Biochemist: The target is a DUF866-domain-containing protein from Dermatophagoides.

Its sequence is: MIFSYIVCLSGITNHWKKMRVSVLEIWAQLENVTNLKVTSQYEYHMKFKCNNCGTETENFMTFSDDNKVPLMGGKSFVNLIFKCKTCSRPSNVSVIEGSIRPYLAEDSLNFKPFVEFDCRGCDPLLFEPIDHFQCTNMDNTTEFNEVDLSELNWADYDERSNESVGIYDFKYRFTTVKKSTK

The starting binder is: SEEELQQLQQQFNQLYQQYQQVKQQQASGGKGKSEKKRQLKRLKRQMKDVLIKMYRLRKRMAQ

Computed backbone of the complex, before any changes:
């Protein structure tokens, strides 16, 4: 009921620009690690579904936060542009600035927001985790910068703390939220 | 089982000892530098696999 809220604010109808945000939530069992995250250089591997005709992308599409593609003659930028193979409707995808959130030790065994996407013309369908996740040990004295979650499990030994570390049974889901923007 | 978990712990300890020995040999600058690098990668992978097996076993035992 976004339209109802807008009307109640001023007695004057203002239609606030709304943005549909696709939230990638993750779930994992953490062992002796915290601050599981990705950088702006992380390469996302995702499949999408066309909002017009429902056709799914055949292959994983790749994009990253720090790799910009010009949209509409170069006045704005996004991270991925493609067209539906069935209906030719254009789609674009952007990583929402500042949305990358670390998954903490206290988040273990709970779905939490991890990163957000602005998807136009499409919705995310699948996410394939790869390598280059990052995490730390519990007191942030050891950094792991090459965490590979492609098999949904990762383990290592932290010589500094003399204990095993791990990220297990990695899971994800997409949720959609609407945000009021400028 | 507890017996199986103990066997996995012993296997990890043996791999870790081998890893430390090869790592020390590499730091000393001996022959076979490329061979030792490959051996370290193999040992690291084996250690990871044992740790994951131990996790899975502990999870089953907690059910």
């Amino acid at each position: 009921m976004i339209f109802s809220y807008i009307v109640c604010l001023s007695g004057i109808t203002n239609h606030w620009k709304k943005m549909r945000v696709s939230v990638l939530e993750i779930w994992a069992q953490l062992e002796n690690v915290t601050n599981l995250k990705v950088t702006s250089q992380y390469e996302y591997h995702m499949k999408f579904k066309c909002n017009n005709c429902g056709t799914e992308t055949e292959n994983f599409m790749t994009f990253s936060d720090d790799n910009k593609v010009p949209l509409m003659g170069g006045k704005s930028f996004v991270n991925l542009i493609f067209k539906c193979k069935t209906c030719s409707r254009p789609s674009n995808v952007s990583v929402i600035e500042g949305s990358i959130r670390p998954y903490l030790a206290e988040d273990s065994l709970n779905f939490k927001p991890f990163v957000e996407f602005d998807c136009r013309g499409c919705d995310p369908l699948l996410f394939e985790p790869i390598d280059h996740f990052q995490c730390t040990n519990m007191d942030n004295t050891t950094e792991f910068n090459e965490v590979d979650l492609s098999e949904l499990n990762w383990a290592d030994y932290d010589e500094r703390s003399n204990e095993s570390v791990g990220i297990y049974d990695f899971k994800y889901r997409f949720t959609t939220v609407k945000k009021s923007t400028k | 089982s507890e017996e199986e978990l103990q066997q996995l712990q012993q296997q990890f300890n043996q791999l870790y000892q081998q890893y430390q020995q090869v790592k020390q040999q590499q730091a000393s600058g001996g022959k076979g530098k490329s061979e030792k690098k490959r051996q370290l990668k193999r040992l690291k992978r084996q250690m990871k696999d044992v740790l994951i097996k131990m996790y899975r076993l502990r999870k089953r035992m907690a059910q």

Structural biologist: All the structures and effects here are model predictions, and none has been checked by experiment.

Biochemist: What happens with Y55M and R56H, both in the binder's second helix?

Structural biologist: The predicted effect is strongly negative. Binder Y55 hydrogen-bonds to target Q29 and D169 and lies against Y168, whereas methionine keeps only the Y168 contact. Position 56 just grazes the target with either side chain. The lost hydrogen bonds are a plausible cause, though the two swaps aren't separated.

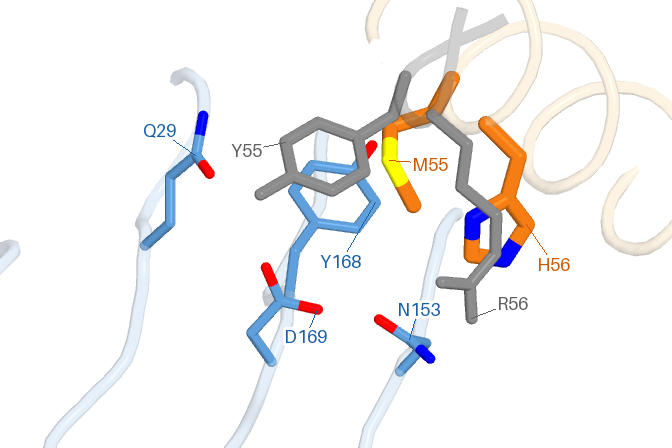
Y55M and R56H, with old side chains in gray, new ones in orange, and target Q29, N153, Y168 and D169 in blue. Each close-up shows one of several predicted models, with close polar atoms joined by dashes; the discussion ignores those that don't recur across predictions.

Biochemist: What about Q6R in the first helix, with L57V in the second?

Structural biologist: Together they have a positive predicted effect, and this mutant becomes the baseline, the design that further swaps build on. Neither position is in steady contact with the target before or after, so the contacts don't explain the gain.

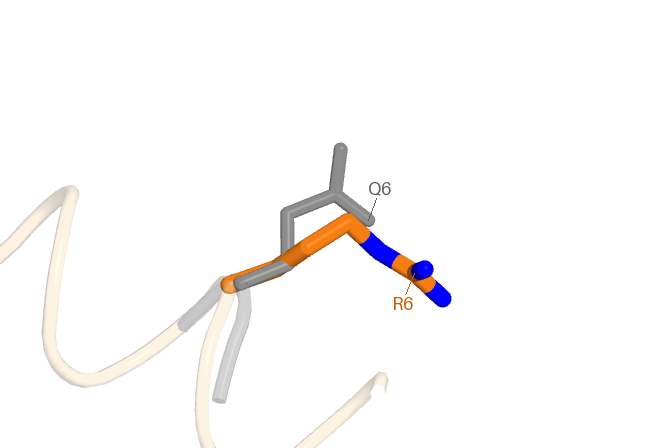
Q6R, with no target residue near enough to draw.

Biochemist: And N13D, adding a negative charge to the first helix?

Structural biologist: That is predicted to be neutral, so the baseline stays. Neither the amide nor the acid makes a lasting contact with the target.

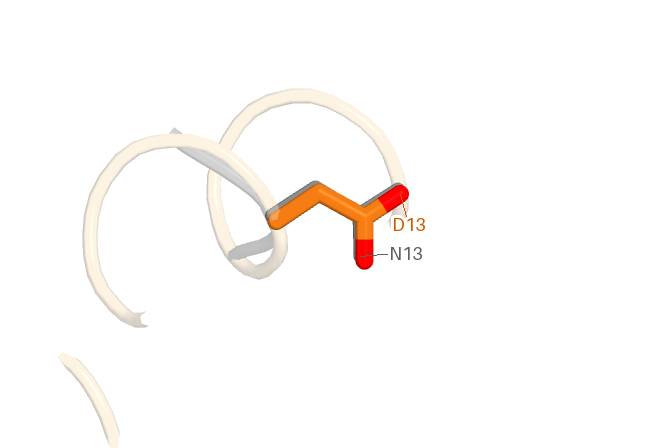
N13D, with no target residue in drawing range.

Biochemist: How does K31M, in the binder's loop, fare?

Structural biologist: The prediction hardly moves, and the swap isn't kept. Neither side chain engages the target. Elsewhere, binder K23 loses its salt bridge to target E159, which suggests that this pairing is dispensable.

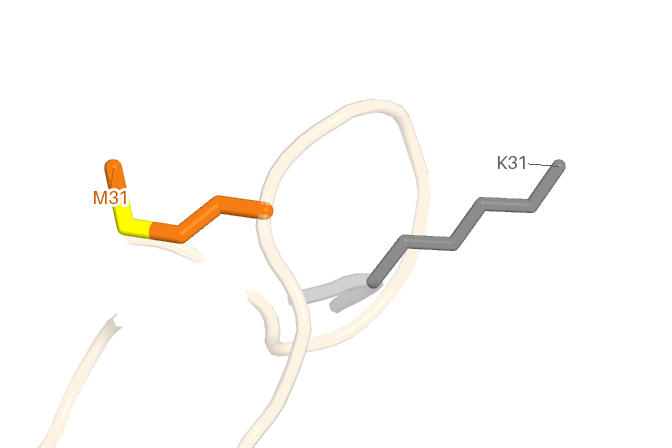
K31M, with the old binder laid onto the new pose and no target residue near enough to draw.

Biochemist: Suppose Y19F in the first helix is combined with I52N in the second.

Structural biologist: The predicted effect is large and negative. Binder I52 brushes target N153, A155 and Y168, while asparagine settles against A155 and hydrogen-bonds to its backbone. Binder F19 touches target E159 more than the tyrosine does. Elsewhere, binder M47 and K48 gain contacts, but Y16 and Q20 let go of target E159, and binder L51 leaves target A155. A new hydrogen bond may not make up for disturbing the surrounding fit, though either swap could be responsible.

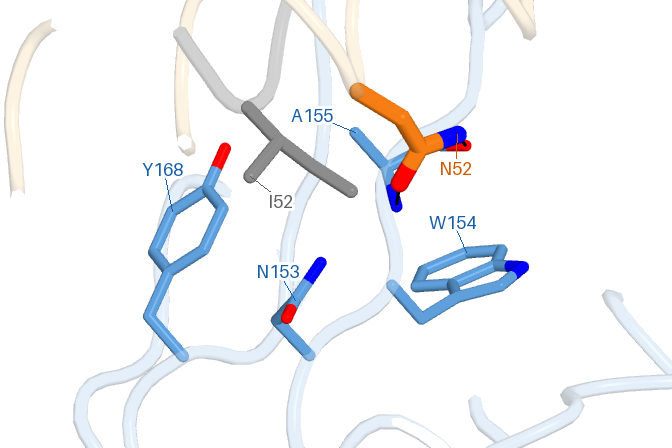
I52N beside target N153, W154, A155 and Y168.

Biochemist: What does Y55R do on its own?

Structural biologist: Its predicted effect is negative. Arginine still hydrogen-bonds to target Q29 and rests against Y168, but it loses D169 despite their opposite charges. Binder L51 also leaves target S164, while binder K48 gains a salt bridge to target E151. I infer that a rigid ring tipped with a hydroxyl suits this site better than a flexible, charged chain.

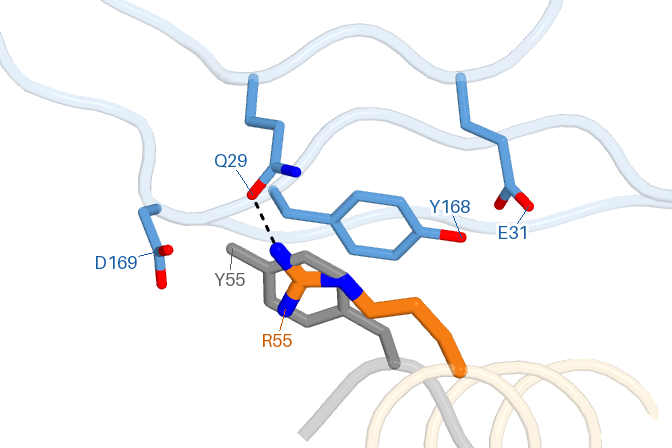
Y55R among target Q29, E31, Y168 and D169.

Biochemist: And L51Q with Y55I, a turn apart on the second helix?

Structural biologist: Strongly negative, by the prediction. In the baseline, binder L51 nestles against target A155, D156 and S164, and binder Y55 links target Q29 and D169. The mutant can't be placed reliably on the target, so its contacts are unknown. Making one side chain polar while stripping the other of its ring and hydroxyl may undermine both patches.

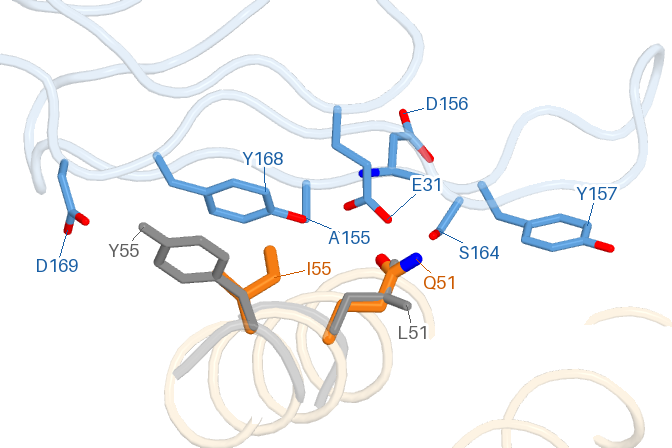
L51Q and Y55I laid onto the earlier design's pose, with target E31, A155, D156, Y157, S164, Y168 and D169.

Biochemist: What comes of Q20Y in the first helix and R45E in the second?

Structural biologist: Essentially no predicted change, so neither is carried forward. Tyrosine gives up the hydrogen bond from binder Q20 to target E159, and glutamate drops a faint contact with target E151. Binder Y16 also leaves E159, while binder K48 gains a salt bridge to target D156, perhaps offsetting the losses.

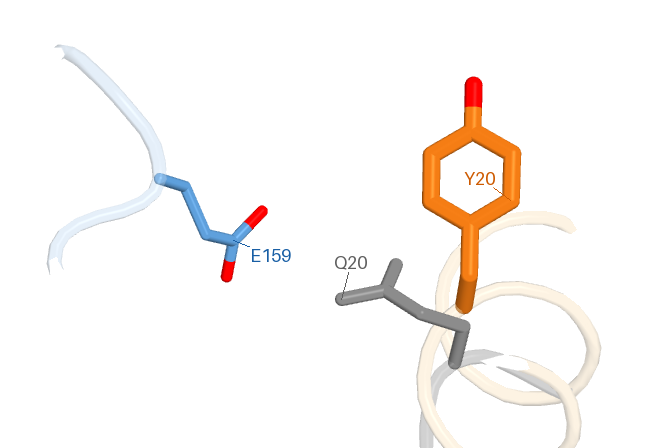
Q20Y near target E159.

Biochemist: How about Y19K with R56G?

Structural biologist: The predicted effect is neutral, and the baseline holds. Binder Y19 only skims target E159, whereas lysine forms a salt bridge with it, although binder Q20 loses its hydrogen bond there. Glycine removes a slight contact with target N153, and binder K48 replaces K44 as the salt-bridge partner of target D156. These acids seem able to trade partners at little cost.

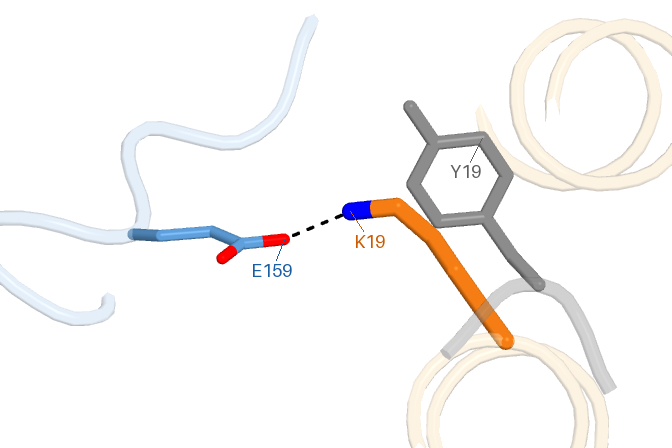
Y19K next to target E159.

Biochemist: What if F12L, in the first helix, comes with Y55F?

Structural biologist: That mutant has a strongly negative predicted effect. Binder F12 leans on target Y157, and the smaller leucine doesn't hold that contact. Binder F55 still lies against target Q29 and Y168, but without the hydroxyl it loses both hydrogen bonds and its contact with target D169. Each swap removes something, so I can't divide the blame.

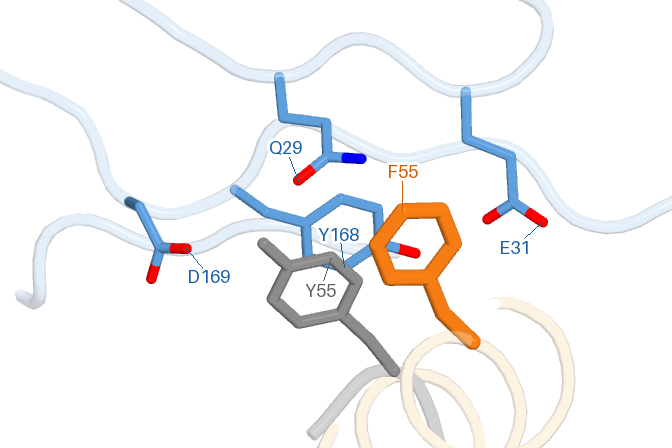
Y55F with target Q29, E31, Y168 and D169.

Biochemist: And K23N in the first helix, together with L51R?

Structural biologist: The predicted effect is negative by a wide margin. Asparagine loses the salt bridge to target E159, and binder Y16 and Q20 lose that residue too. Arginine at 51 keeps target A155 and S164, adding a hydrogen bond to S164 and a salt bridge to E31, but drops the leucine's contact with D156. The new polar links apparently don't compensate for the losses.

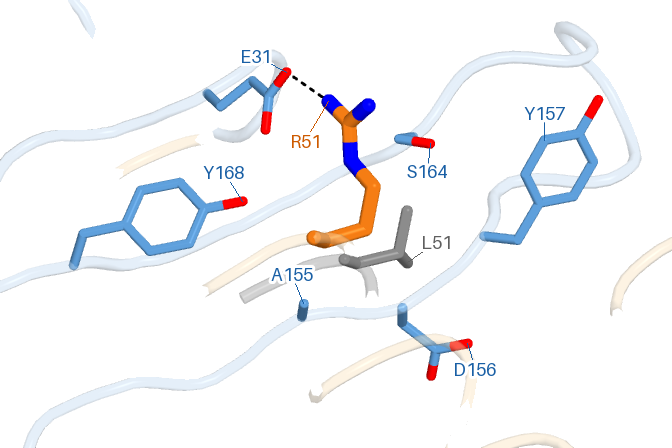
L51R amid target E31, A155, D156, Y157, S164 and Y168.

Biochemist: What about R45E with K48Y, both in the second helix?

Structural biologist: This pair comes out negative in the prediction. Binder K48 touches target A155; tyrosine keeps that, reaches W154 and hydrogen-bonds to the N153 backbone. Meanwhile, binder K44 loses its salt bridge to target D156, binder L51 leaves target S164, and position 45 no longer grazes target E151. The bulky ring may displace its neighbours, but its effect isn't isolated.

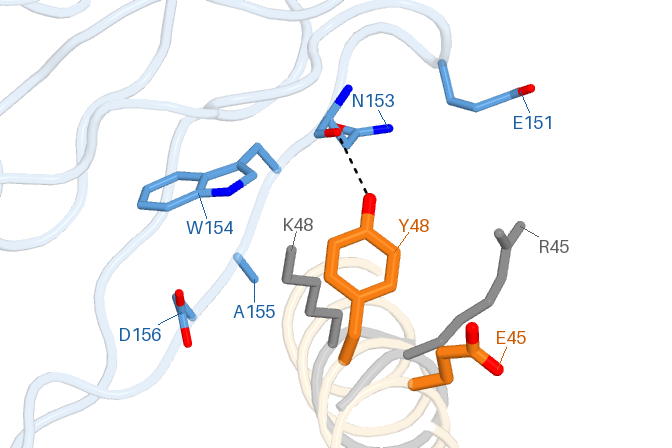
K48Y and R45E with target E151, N153, W154, A155 and D156.

Biochemist: What does F12Y do?

Structural biologist: It has a large negative predicted effect. Both rings sit against target Y157, so the contacts don't account for it. The only chemical difference is a hydroxyl, which might be crowded or lose water without finding a partner.

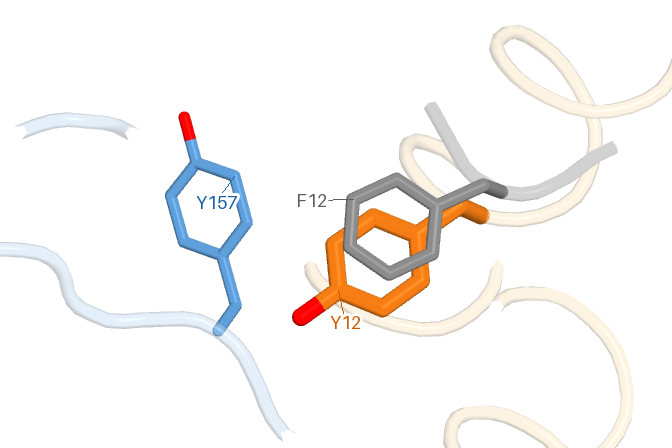
F12Y against target Y157.

Biochemist: And K48Q by itself?

Structural biologist: The predicted effect is positive, and K48Q joins Q6R and L57V in the baseline. Glutamine keeps the lysine's contact with target A155, and also lies against D156 and hydrogen-bonds to it. Binder I52 gains a contact with target W154. A modest, neutral hydrogen-bonding side chain seems to fit this strand more snugly than lysine does.

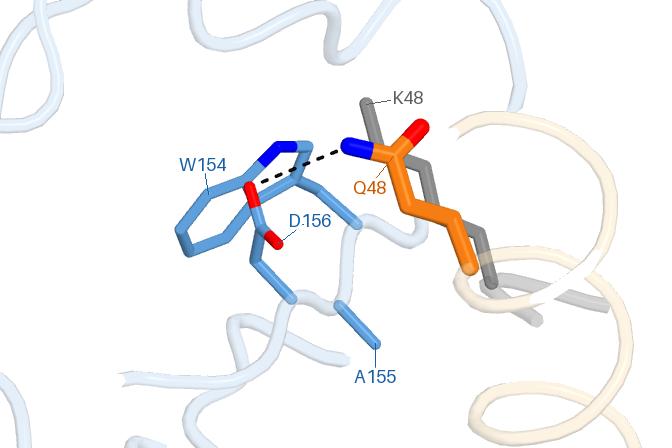
K48Q beside target W154, A155 and D156.

Biochemist: How does L51Y do on that baseline?

Structural biologist: Its predicted effect is strongly negative. Tyrosine keeps the leucine's contacts with target A155, D156 and S164 and adds Y157, while binder R45 gains a salt bridge to target E151. However, binder Q48 loses its hydrogen bond to target D156, and binder Y16 leaves target E159. The ring is probably too large to fit without shifting nearby side chains.

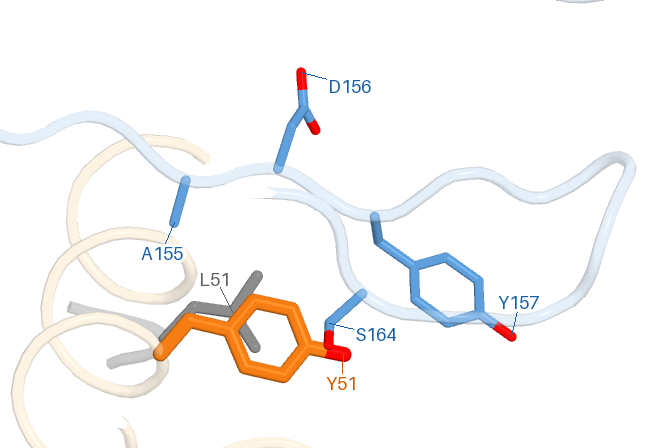
L51Y with target A155, D156, Y157 and S164.

Biochemist: What happens with R45K and R56F?

Structural biologist: The prediction is about level, so neither is adopted. Binder R56 only brushes target N153, whereas phenylalanine rests against both N153 and D169. Lysine at 45 picks up a faint contact with target E151, and binder L51 trades target S164 for Y157. The added contact brings no evident benefit.

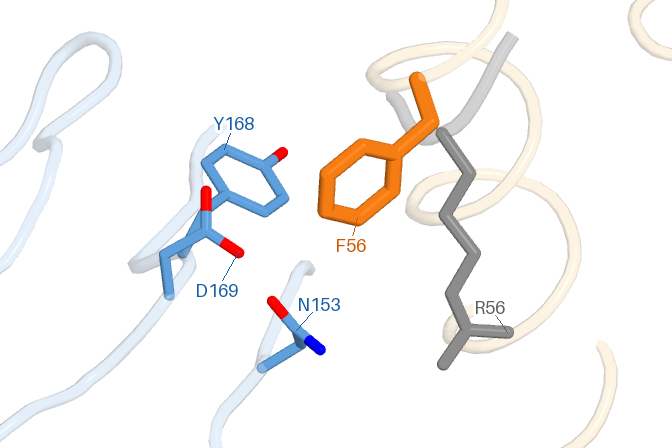
R56F near target N153, Y168 and D169.

Biochemist: And Q10R in the first helix, with I52V?

Structural biologist: The predicted effect is neutral, leaving the baseline unchanged. Position 10 has no steady target partner either way. Valine keeps the isoleucine's contacts with target N153 and W154 and adds A155, so a smaller branched hydrophobic residue appears acceptable.

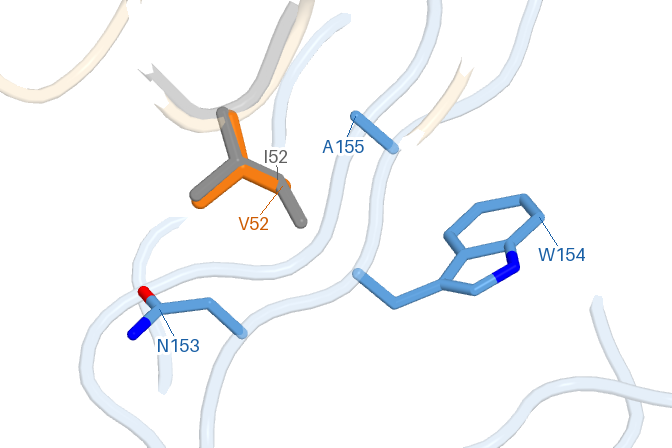
I52V alongside target N153, W154 and A155.

Biochemist: Which design is best overall?

Structural biologist: The one carrying Q6R, L57V and K48Q. It is predicted to improve on the start, and its interface is modelled with confidence.

Its sequence is: SEEELRQLQQQFNQLYQQYQQVKQQQASGGKGKSEKKRQLKRLKRQMQDVLIKMYRVRKRMAQ

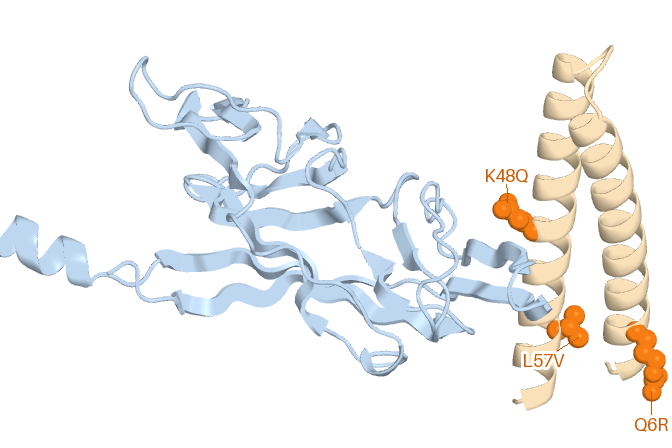
The final complex, with the target in pale blue, the binder in pale orange, and the side chains changed by Q6R, K48Q and L57V as orange spheres.

Biochemist: So what does this target want from a binder?

Structural biologist: The predictions favor a close fit along the target's strand from N153 to Y157. On the binder, that means phenylalanine at 12 against target Y157, glutamine at 48 bonding to target D156, leucine at 51 over target A155, D156 and S164, and isoleucine or valine at 52. They also favor tyrosine at 55, with its ring against target Y168 and hydrogen bonds to Q29 and D169.

Around that core, binder Y16 lies against target Y157 and E159, and binder K44, R58 and K59 pair with target D156, E31 and D169, respectively, though no swap tests those four directly. The polar links to target E159 look more negotiable, as do binder positions 45 and 56.

The predictions argue against tyrosine at binder position 12 or 51 and arginine at 55. Other replacements at 55, polar residues at 51 or 52, and tyrosine at 48 also look unfavorable, but that evidence comes from paired swaps. Above all, the predictions favor adding a contact only where the existing fit survives.